# Shaping a nanobody against an ASCH domain-containing protein

A helical arginine sits at the center of the binding site on this target, an ASCH domain-containing protein from Enterobacterales. The binder is a 119-residue nanobody. All structures and binding effects here are computed, not measured.

Target sequence: MQQLTLVPRLMPAVRSGEKTSTIRWQEGDITMGPLRLVNQHDETDAVIVWVTQVDTLRLSEVAATLGKQEEWPDEVLLEGMREHYPEIRLSSEVQLITHLTPAETLQKLTKQ

Starting nanobody: EVQLQESGGGLVQAGGSLRLSCAASGRTFSIEEMGWFRQAPGKEREFVAEILWKSGYTYYADSVKGRFTISRDNAKNTVYLQMNSLKPEDTAVYYCAAGQFFSDKLSYWGQGTQVTVSS

Predicted structure:
């Protein structure tokens, strides 16, 4: 099963269903289907989500794609992404990975 | 940009209570979560509590569960930390922080407020 790590702070946001996307740059490709999201500091803290969409696009286009243009001006987004990816630019091609909530994922897997 | 202002710190005896406040101003509609961190002299800053903006979901460090409660007042763009049953080891500078889910770190930080718990 494909997996991605998250900082501990973001695990509750995923578990609550409030965070349903992640932006990755120059990491391994993620595909549609199950994805294991893992706390980078605790391998036993993990959750399964179902990837529904993977967009490859410029970082500058992500806010509009998510309807967050007012919330995420270019400067704010770039500064936040540079915390993890120091060399990233607004022109960098990223994967925008969209997924179901953990609850929706469980429902999908149990209704087969 | 978002500005955060803490208040409510002070000196209190062990077993006592304090309530911290953190008022947010500026582009507050961009906040997806807010939380509290603390730092004692000579130690690393540590997580205390967080609240997710839309759902109101809360999460606490094990050391404060059952004693501290984070809450919010959306009309005032303010987050509170109710601290009960205070212990000397709770003594620290308490920082309010806020940010978005796309960043590994919280982007906005207050100046901090001192909490001192005397035995």
């Amino acid at each position: 099963m494909q997996q991605l790590t998250l900082v501990p702070r973001l695990m509750p946001a995923v578990r609550s269903g409030e965070k349903t996307s992640t932006i990755r740059w120059q990491e391994g490709d993620i595909t549609m289907g199950p994805l294991r999201l893992v706390n980078q500091h605790d391998e036993t803290d993990a959750v399964i989500v179902w990837v529904t969409q993977v967009d490859t696009l410029r970082l500058s286009e992500v806010a509009a794609t998510l309807g967050k243009q007012e919330e995420w001006p270019d400067e704010v987004l770039l500064e936040g992404m540079r915390e993890h990816y120091p060399e990233i630019r607004l022109s960098s091609e990223v994967q925008l990975i969209t997924h179901l909530t953990p609850a929706e994922t469980l429902q999908k897997l149990t209704k087969q | 940009e978002v500005q955060l202002q803490e208040s409510g710190g002070g000196l209190v005896q062990a077993g006592g209570s304090l309530r911290l406040s953190c008022a947010a101003s500026g582009r507050t509609f961009s906040i997806e979560e807010m939380g509290w961190f603390r730092q004692a002299p000579g130690k690393e800053r540590e997580f205390v509590a967080e609240i997710l903006w839309k759902s109101g979901y809360t999460y606490y460090a094990d050391s404060v569960k059952g004693r501290f409660t984070i809450s919010r007042d959306n009309a005032k763009n303010t987050v509170y930390l109710q601290m009960n049953s205070l212990k000397p080891e709770d003594t620290a500078v308490y920082y309010c922080a806020a940010g978005q889910f796309f960043s590994d770190k919280l982007s906005y930080w207050g100046q901090g407020t001192q909490v001192t718990v005397s035995s």

That arginine is target R9. Numbering runs sequentially along each chain, with no antibody scheme. Mutations are always in the binder, and each round is compared with the working design, the best one so far.

## Round 1: S30->Y + E33->D

Problem: In CDR1, S30 packs on target E71 and E33 forms a salt bridge with target R9. What do a ring and a shorter acid do?

Solution: Predicted affinity falls. D33 keeps the bridge and Y30 reaches target P73 and V76, but binder R27 loses its contacts, perhaps crowded out by the ring.

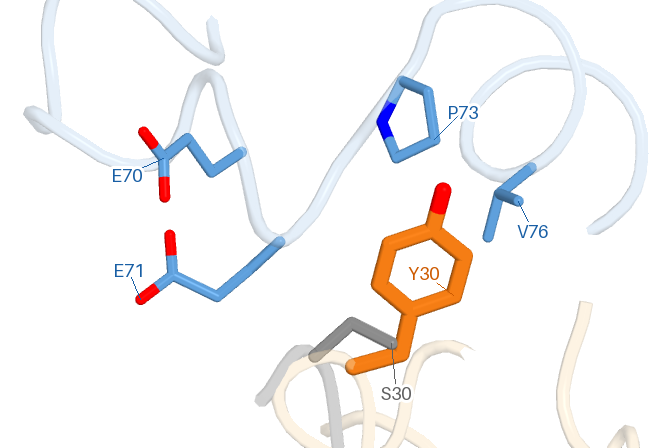
S30->Y near target E70, E71, P73 and V76, with the old side chain gray, the new one orange and target residues blue. Throughout, dashed lines are the polar contacts of just the one model drawn; a bond that most other predictions lack is treated as absent in the text.

## Round 2: R27->K + F29->V

Problem: R27 hydrogen-bonds to the backbone of target E70 and packs on P73, while F29 rests on target E70 and E71. How do smaller side chains fare?

Solution: The pair lowers predicted affinity. K27 only grazes target P73, and V29 keeps just E70. Lysine preserves the charge but may not replace arginine's broad tip.

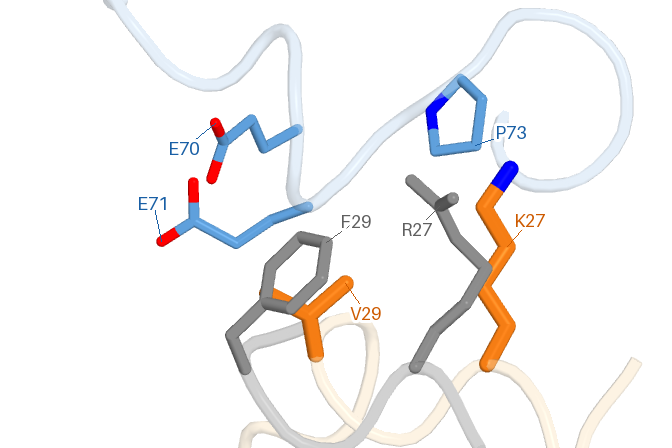
R27->K + F29->V beside target E70, E71 and P73.

## Round 3: R27->G + L106->V

Problem: R27 lies against target E70 and P73, and L106 in CDR3 packs on target R9. What follows from trimming both?

Solution: Predicted affinity falls sharply. G27 has no lasting contact and V106 hardly reaches target R9, so lost packing at both sites is a likely cause.

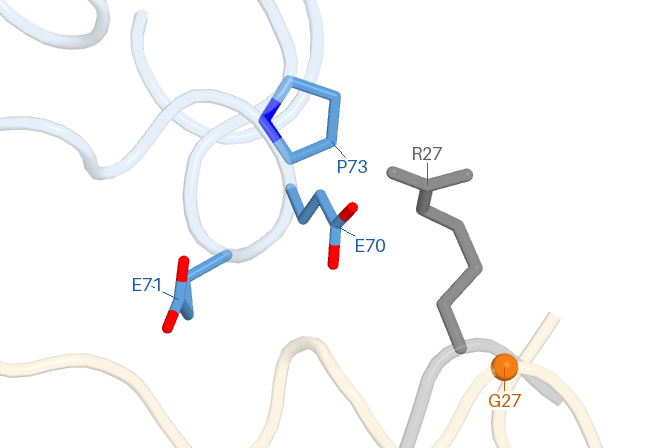
R27->G near target E70, E71 and P73.

## Round 4: E33->D + L106->P

Problem: E33 and L106 both contact target R9. How does that arginine take to aspartate and proline?

Solution: Predicted affinity rises, and both mutations enter the working design. D33 holds the salt bridge, P106 packs on target R9, and binder Q100 gains a hydrogen bond to the backbone of target E71. Proline may stiffen CDR3, though neither mutation is tested alone.

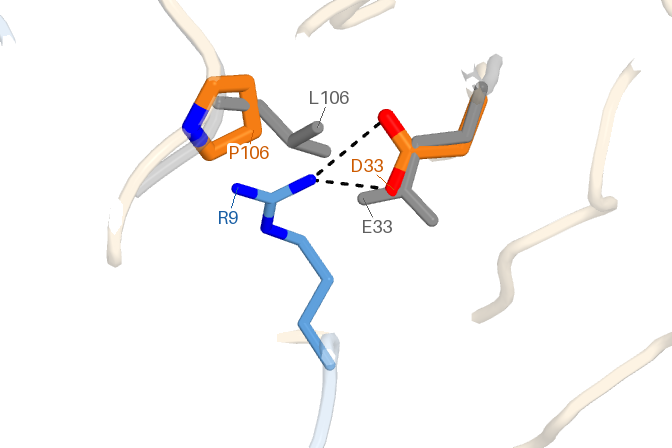
E33->D + L106->P around target R9.

## Round 5: S30->Y + F102->L

Problem: S30 touches target E71, while F102 in CDR3 sits against target W72, V76, L77 and G80. What if the first gains a ring and the second loses one?

Solution: A steep fall in predicted affinity follows. Y30 only skims target E70. L102 stays in the hydrophobic patch and reaches target M81 instead of G80, but may fill the space less well.

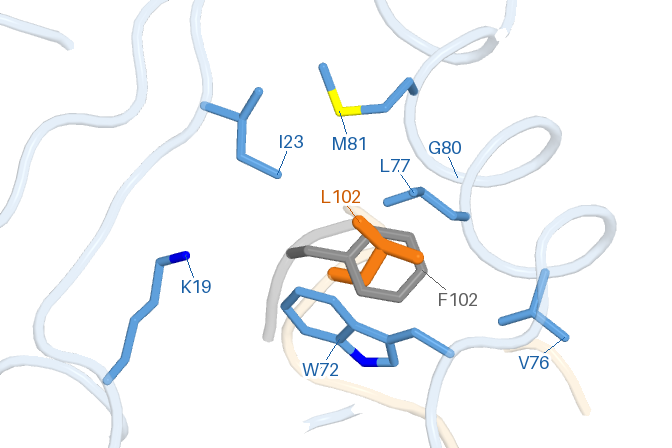
F102->L among target W72, V76, L77, G80 and M81.

## Round 6: F29->H + S30->K

Problem: F29 and S30 cover acidic target E70 and E71. Do histidine and lysine suit them?

Solution: Predicted affinity falls. H29 packs on target E70 and K30 on P73. Neither forms a salt bridge, and both lose target E71, which may explain the result.

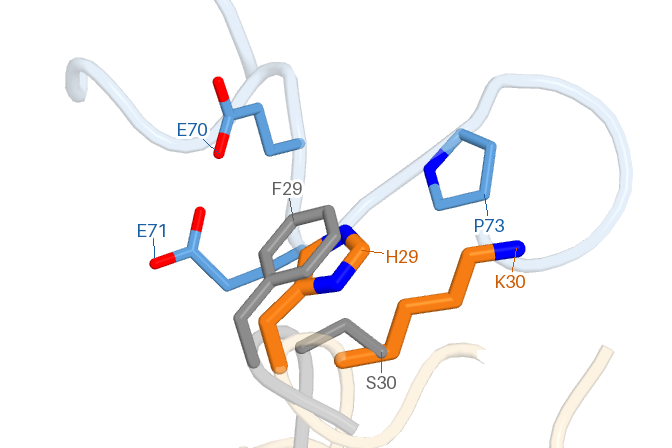
F29->H + S30->K beside target E70, E71 and P73.

## Round 7: E32->R + K105->E

Problem: Salt bridges join E32 to target K68 and K105 to target E83. What happens when both binder charges are reversed?

Solution: Predicted affinity falls steeply, and the binder has no reliable modelled placement. Repulsion is plausible, since each new charge matches that of the former partner.

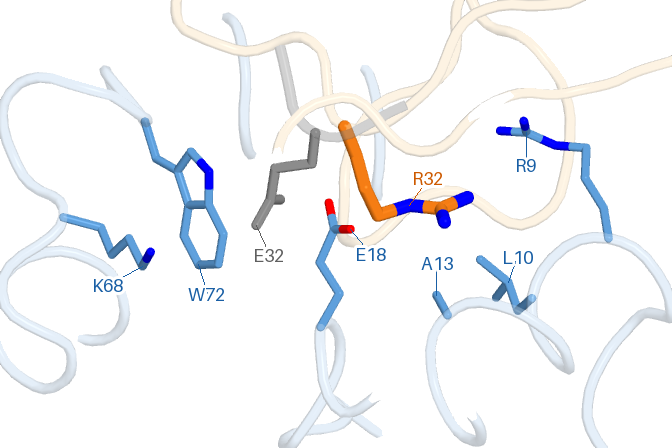
E32->R with target R9, K68 and W72.

## Round 8: F29->S + E50->N

Problem: F29 packs on target E70 and E71, while E50 in CDR2 brushes target R9 and P12. What do serine and asparagine bring?

Solution: This time predicted affinity rises, and both are kept. The new residues make little contact, but binder E32 now packs on target E71 and hydrogen-bonds to W72. CDR1 may settle differently, although other contacts vanish and the cause is unclear.

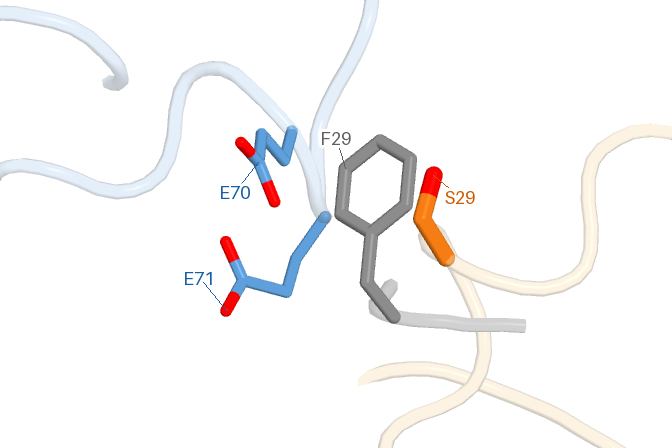
F29->S beside target E70 and E71.

## Round 9: S30->G + D33->G

Problem: S30 packs on target E71, and D33 pairs with target R9. How does CDR1 manage with two glycines?

Solution: The fall in predicted affinity is large. G30 scarcely meets target E71 and G33 loses its salt bridge. The missing charge pair and a looser loop could both contribute.

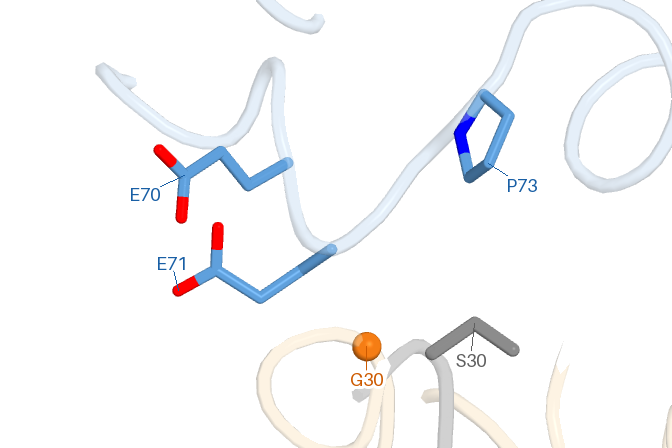
S30->G near target E70, E71 and P73.

## Round 10: D33->W + S55->G

Problem: D33 bridges to target R9, and S55 in CDR2 hydrogen-bonds to target E18. Can tryptophan and glycine serve instead?

Solution: Predicted affinity falls sharply. G55 bonds to target E18 through its backbone, but W33 finds no steady partner. As in round 9, the lost salt bridge is a likely cause.

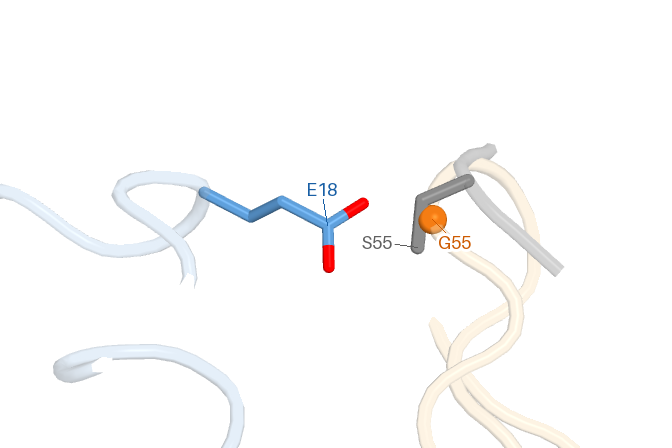
S55->G beside target E18.

## Round 11: F102->L + D104->L

Problem: F102 covers the hydrophobic patch from target W72 to M81. D104 packs on target V7 and hydrogen-bonds to R9 and H84. What do two leucines do?

Solution: They bring a large fall in predicted affinity. L102 leaves target W72, V76 and L77 for H84, and L104 loses the aspartate's hydrogen bonds while gaining a backbone bond to target E83. CDR3 appears to slip from its seat.

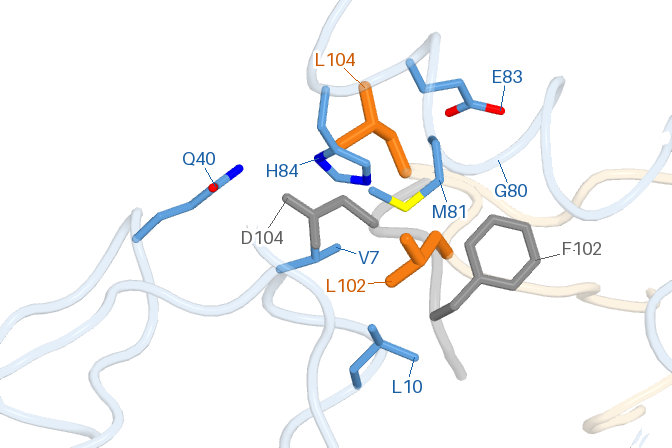
F102->L + D104->L near target V7, G80, M81, E83 and H84.

## Round 12: E32->N + Y59->L

Problem: E32 engages target K68, E71 and W72. Y59 in CDR2 packs on target R9 and P12 and bonds to R9's backbone. How do asparagine and leucine compare?

Solution: Predicted affinity falls. Neutral N32 keeps no steady contact and L59 merely grazes target P12. Either loss could be responsible.

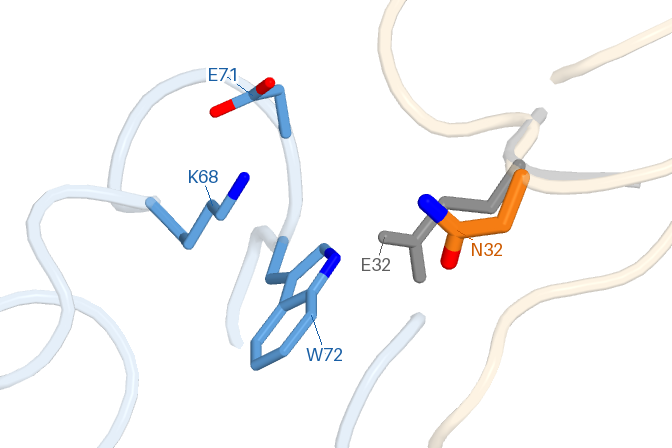
E32->N near target K68, E71 and W72.

## Round 13: G99->A + S107->T

Problem: In CDR3, G99 lightly touches target R9 and S107 target V76. What does an extra methyl group on each do?

Solution: The additions lower predicted affinity. Both contacts remain faint, while binder Y59 stops packing on target R9 and binder F102 on target M81. The added bulk may nudge the loop.

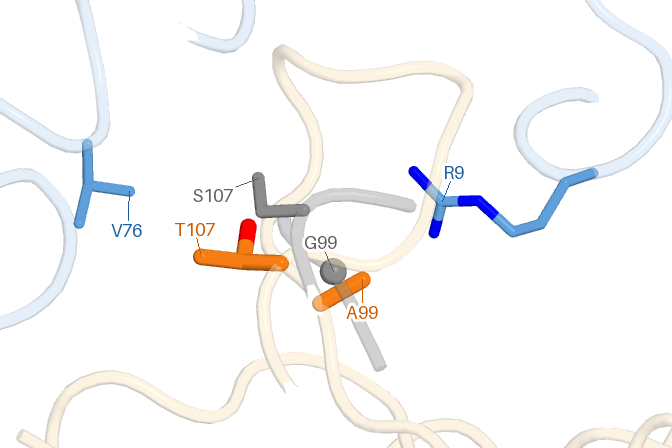
G99->A + S107->T with target R9 and V76.

## Round 14: F101->R + D104->W

Problem: F101 in CDR3 packs on target A13, E18 and K19, and D104 bonds to target R9 and H84. Do arginine and tryptophan fit?

Solution: Predicted affinity falls a long way. R101 keeps target K19 but loses A13 and E18, and its charge lies near target R9. W104 packs on target V7 and H84 without hydrogen bonds. Repulsion and lost bonding probably both matter.

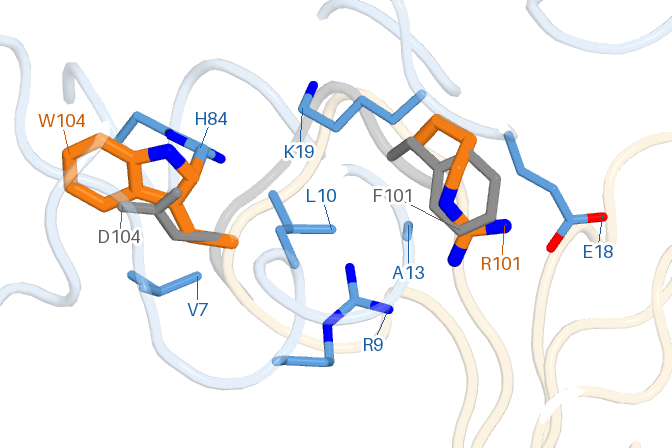
F101->R + D104->W among target V7, R9, A13, E18, K19 and H84.

## Round 15: L52->V + Y59->I

Problem: In CDR2, L52 packs on target A13 and E18, and Y59 on target R9 and P12. How do beta-branched side chains fare?

Solution: Predicted affinity rises, and the working design takes both. V52 packs on target P12 and A13, and I59 on target P8 and P12. Binder N50 takes over the bond to target R9's backbone, and framework F47 reaches target P8. Compact nonpolar groups seem to suit this proline-rich face, though leucine at 59 made little contact in round 12.

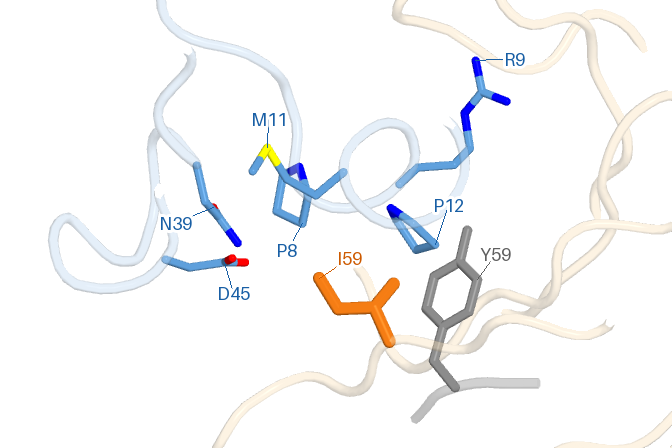
Y59->I near target P8, R9 and P12.

## Round 16: F102->Q + K105->R

Problem: F102 occupies the hydrophobic patch around target W72, and K105 packs on target E83. What do glutamine and arginine change?

Solution: The binder shifts position, and predicted affinity falls sharply. Q102 moves to target L10 and H84, R105 only brushes target R9, and binder E32 loses its bridge to target K68. Polar glutamine is probably a poor match for the patch.

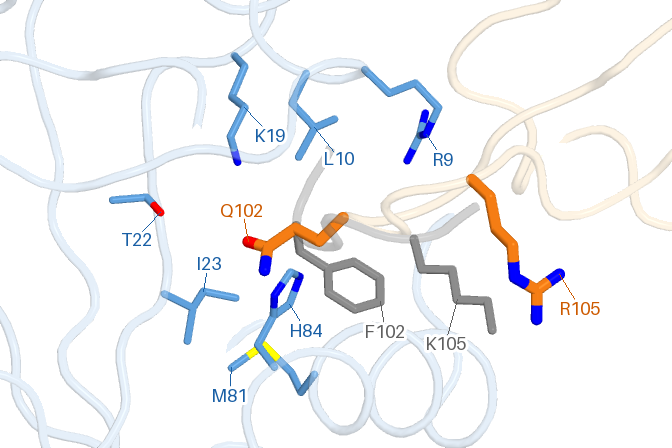
F102->Q + K105->R near target R9, L10, M81 and H84.

## What the target wants

The best design comes from round 15 and carries F29->S + E33->D + E50->N + L52->V + Y59->I + L106->P. Its predicted affinity is far above the start's, and its interface is modelled with confidence.

Final nanobody: EVQLQESGGGLVQAGGSLRLSCAASGRTSSIEDMGWFRQAPGKEREFVANIVWKSGYTIYADSVKGRFTISRDNAKNTVYLQMNSLKPEDTAVYYCAAGQFFSDKPSYWGQGTQVTVSS

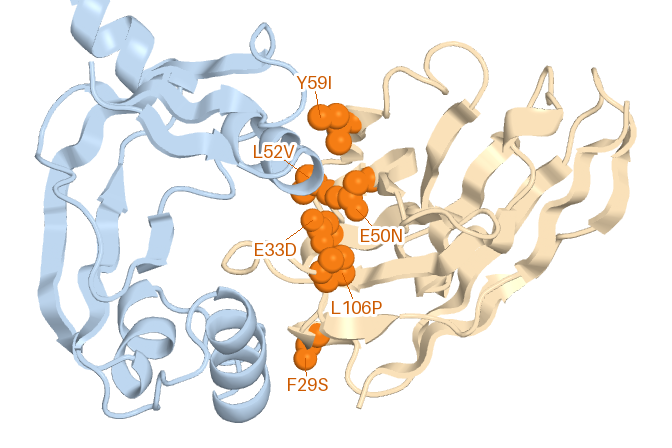
The final complex, with the target pale blue, the binder pale orange and side chains that differ from the start as orange spheres.

Mutations come in pairs, so individual preferences are inferences. The predictions favor surrounding target R9 with an acid at binder 33, packing from P106 and hydrogen bonds from N50 and CDR3. They also favor phenylalanines at binder 101, against target A13, E18 and K19, and at 102, in the patch from target W72 to M81.

Compact hydrophobic residues at binder 52 and 59 suit target P8, P12 and A13. Binder E32 supplies the acid for target K68, D104 bonds to target H84, R27 packs on target P73, and serines serve at binder 29 and 30.

The predictions argue against removing the acids at binder 32, 33 or 104, replacing either CDR3 phenylalanine, reversing paired charges, or adding bulk at binder 30, 99 and 107.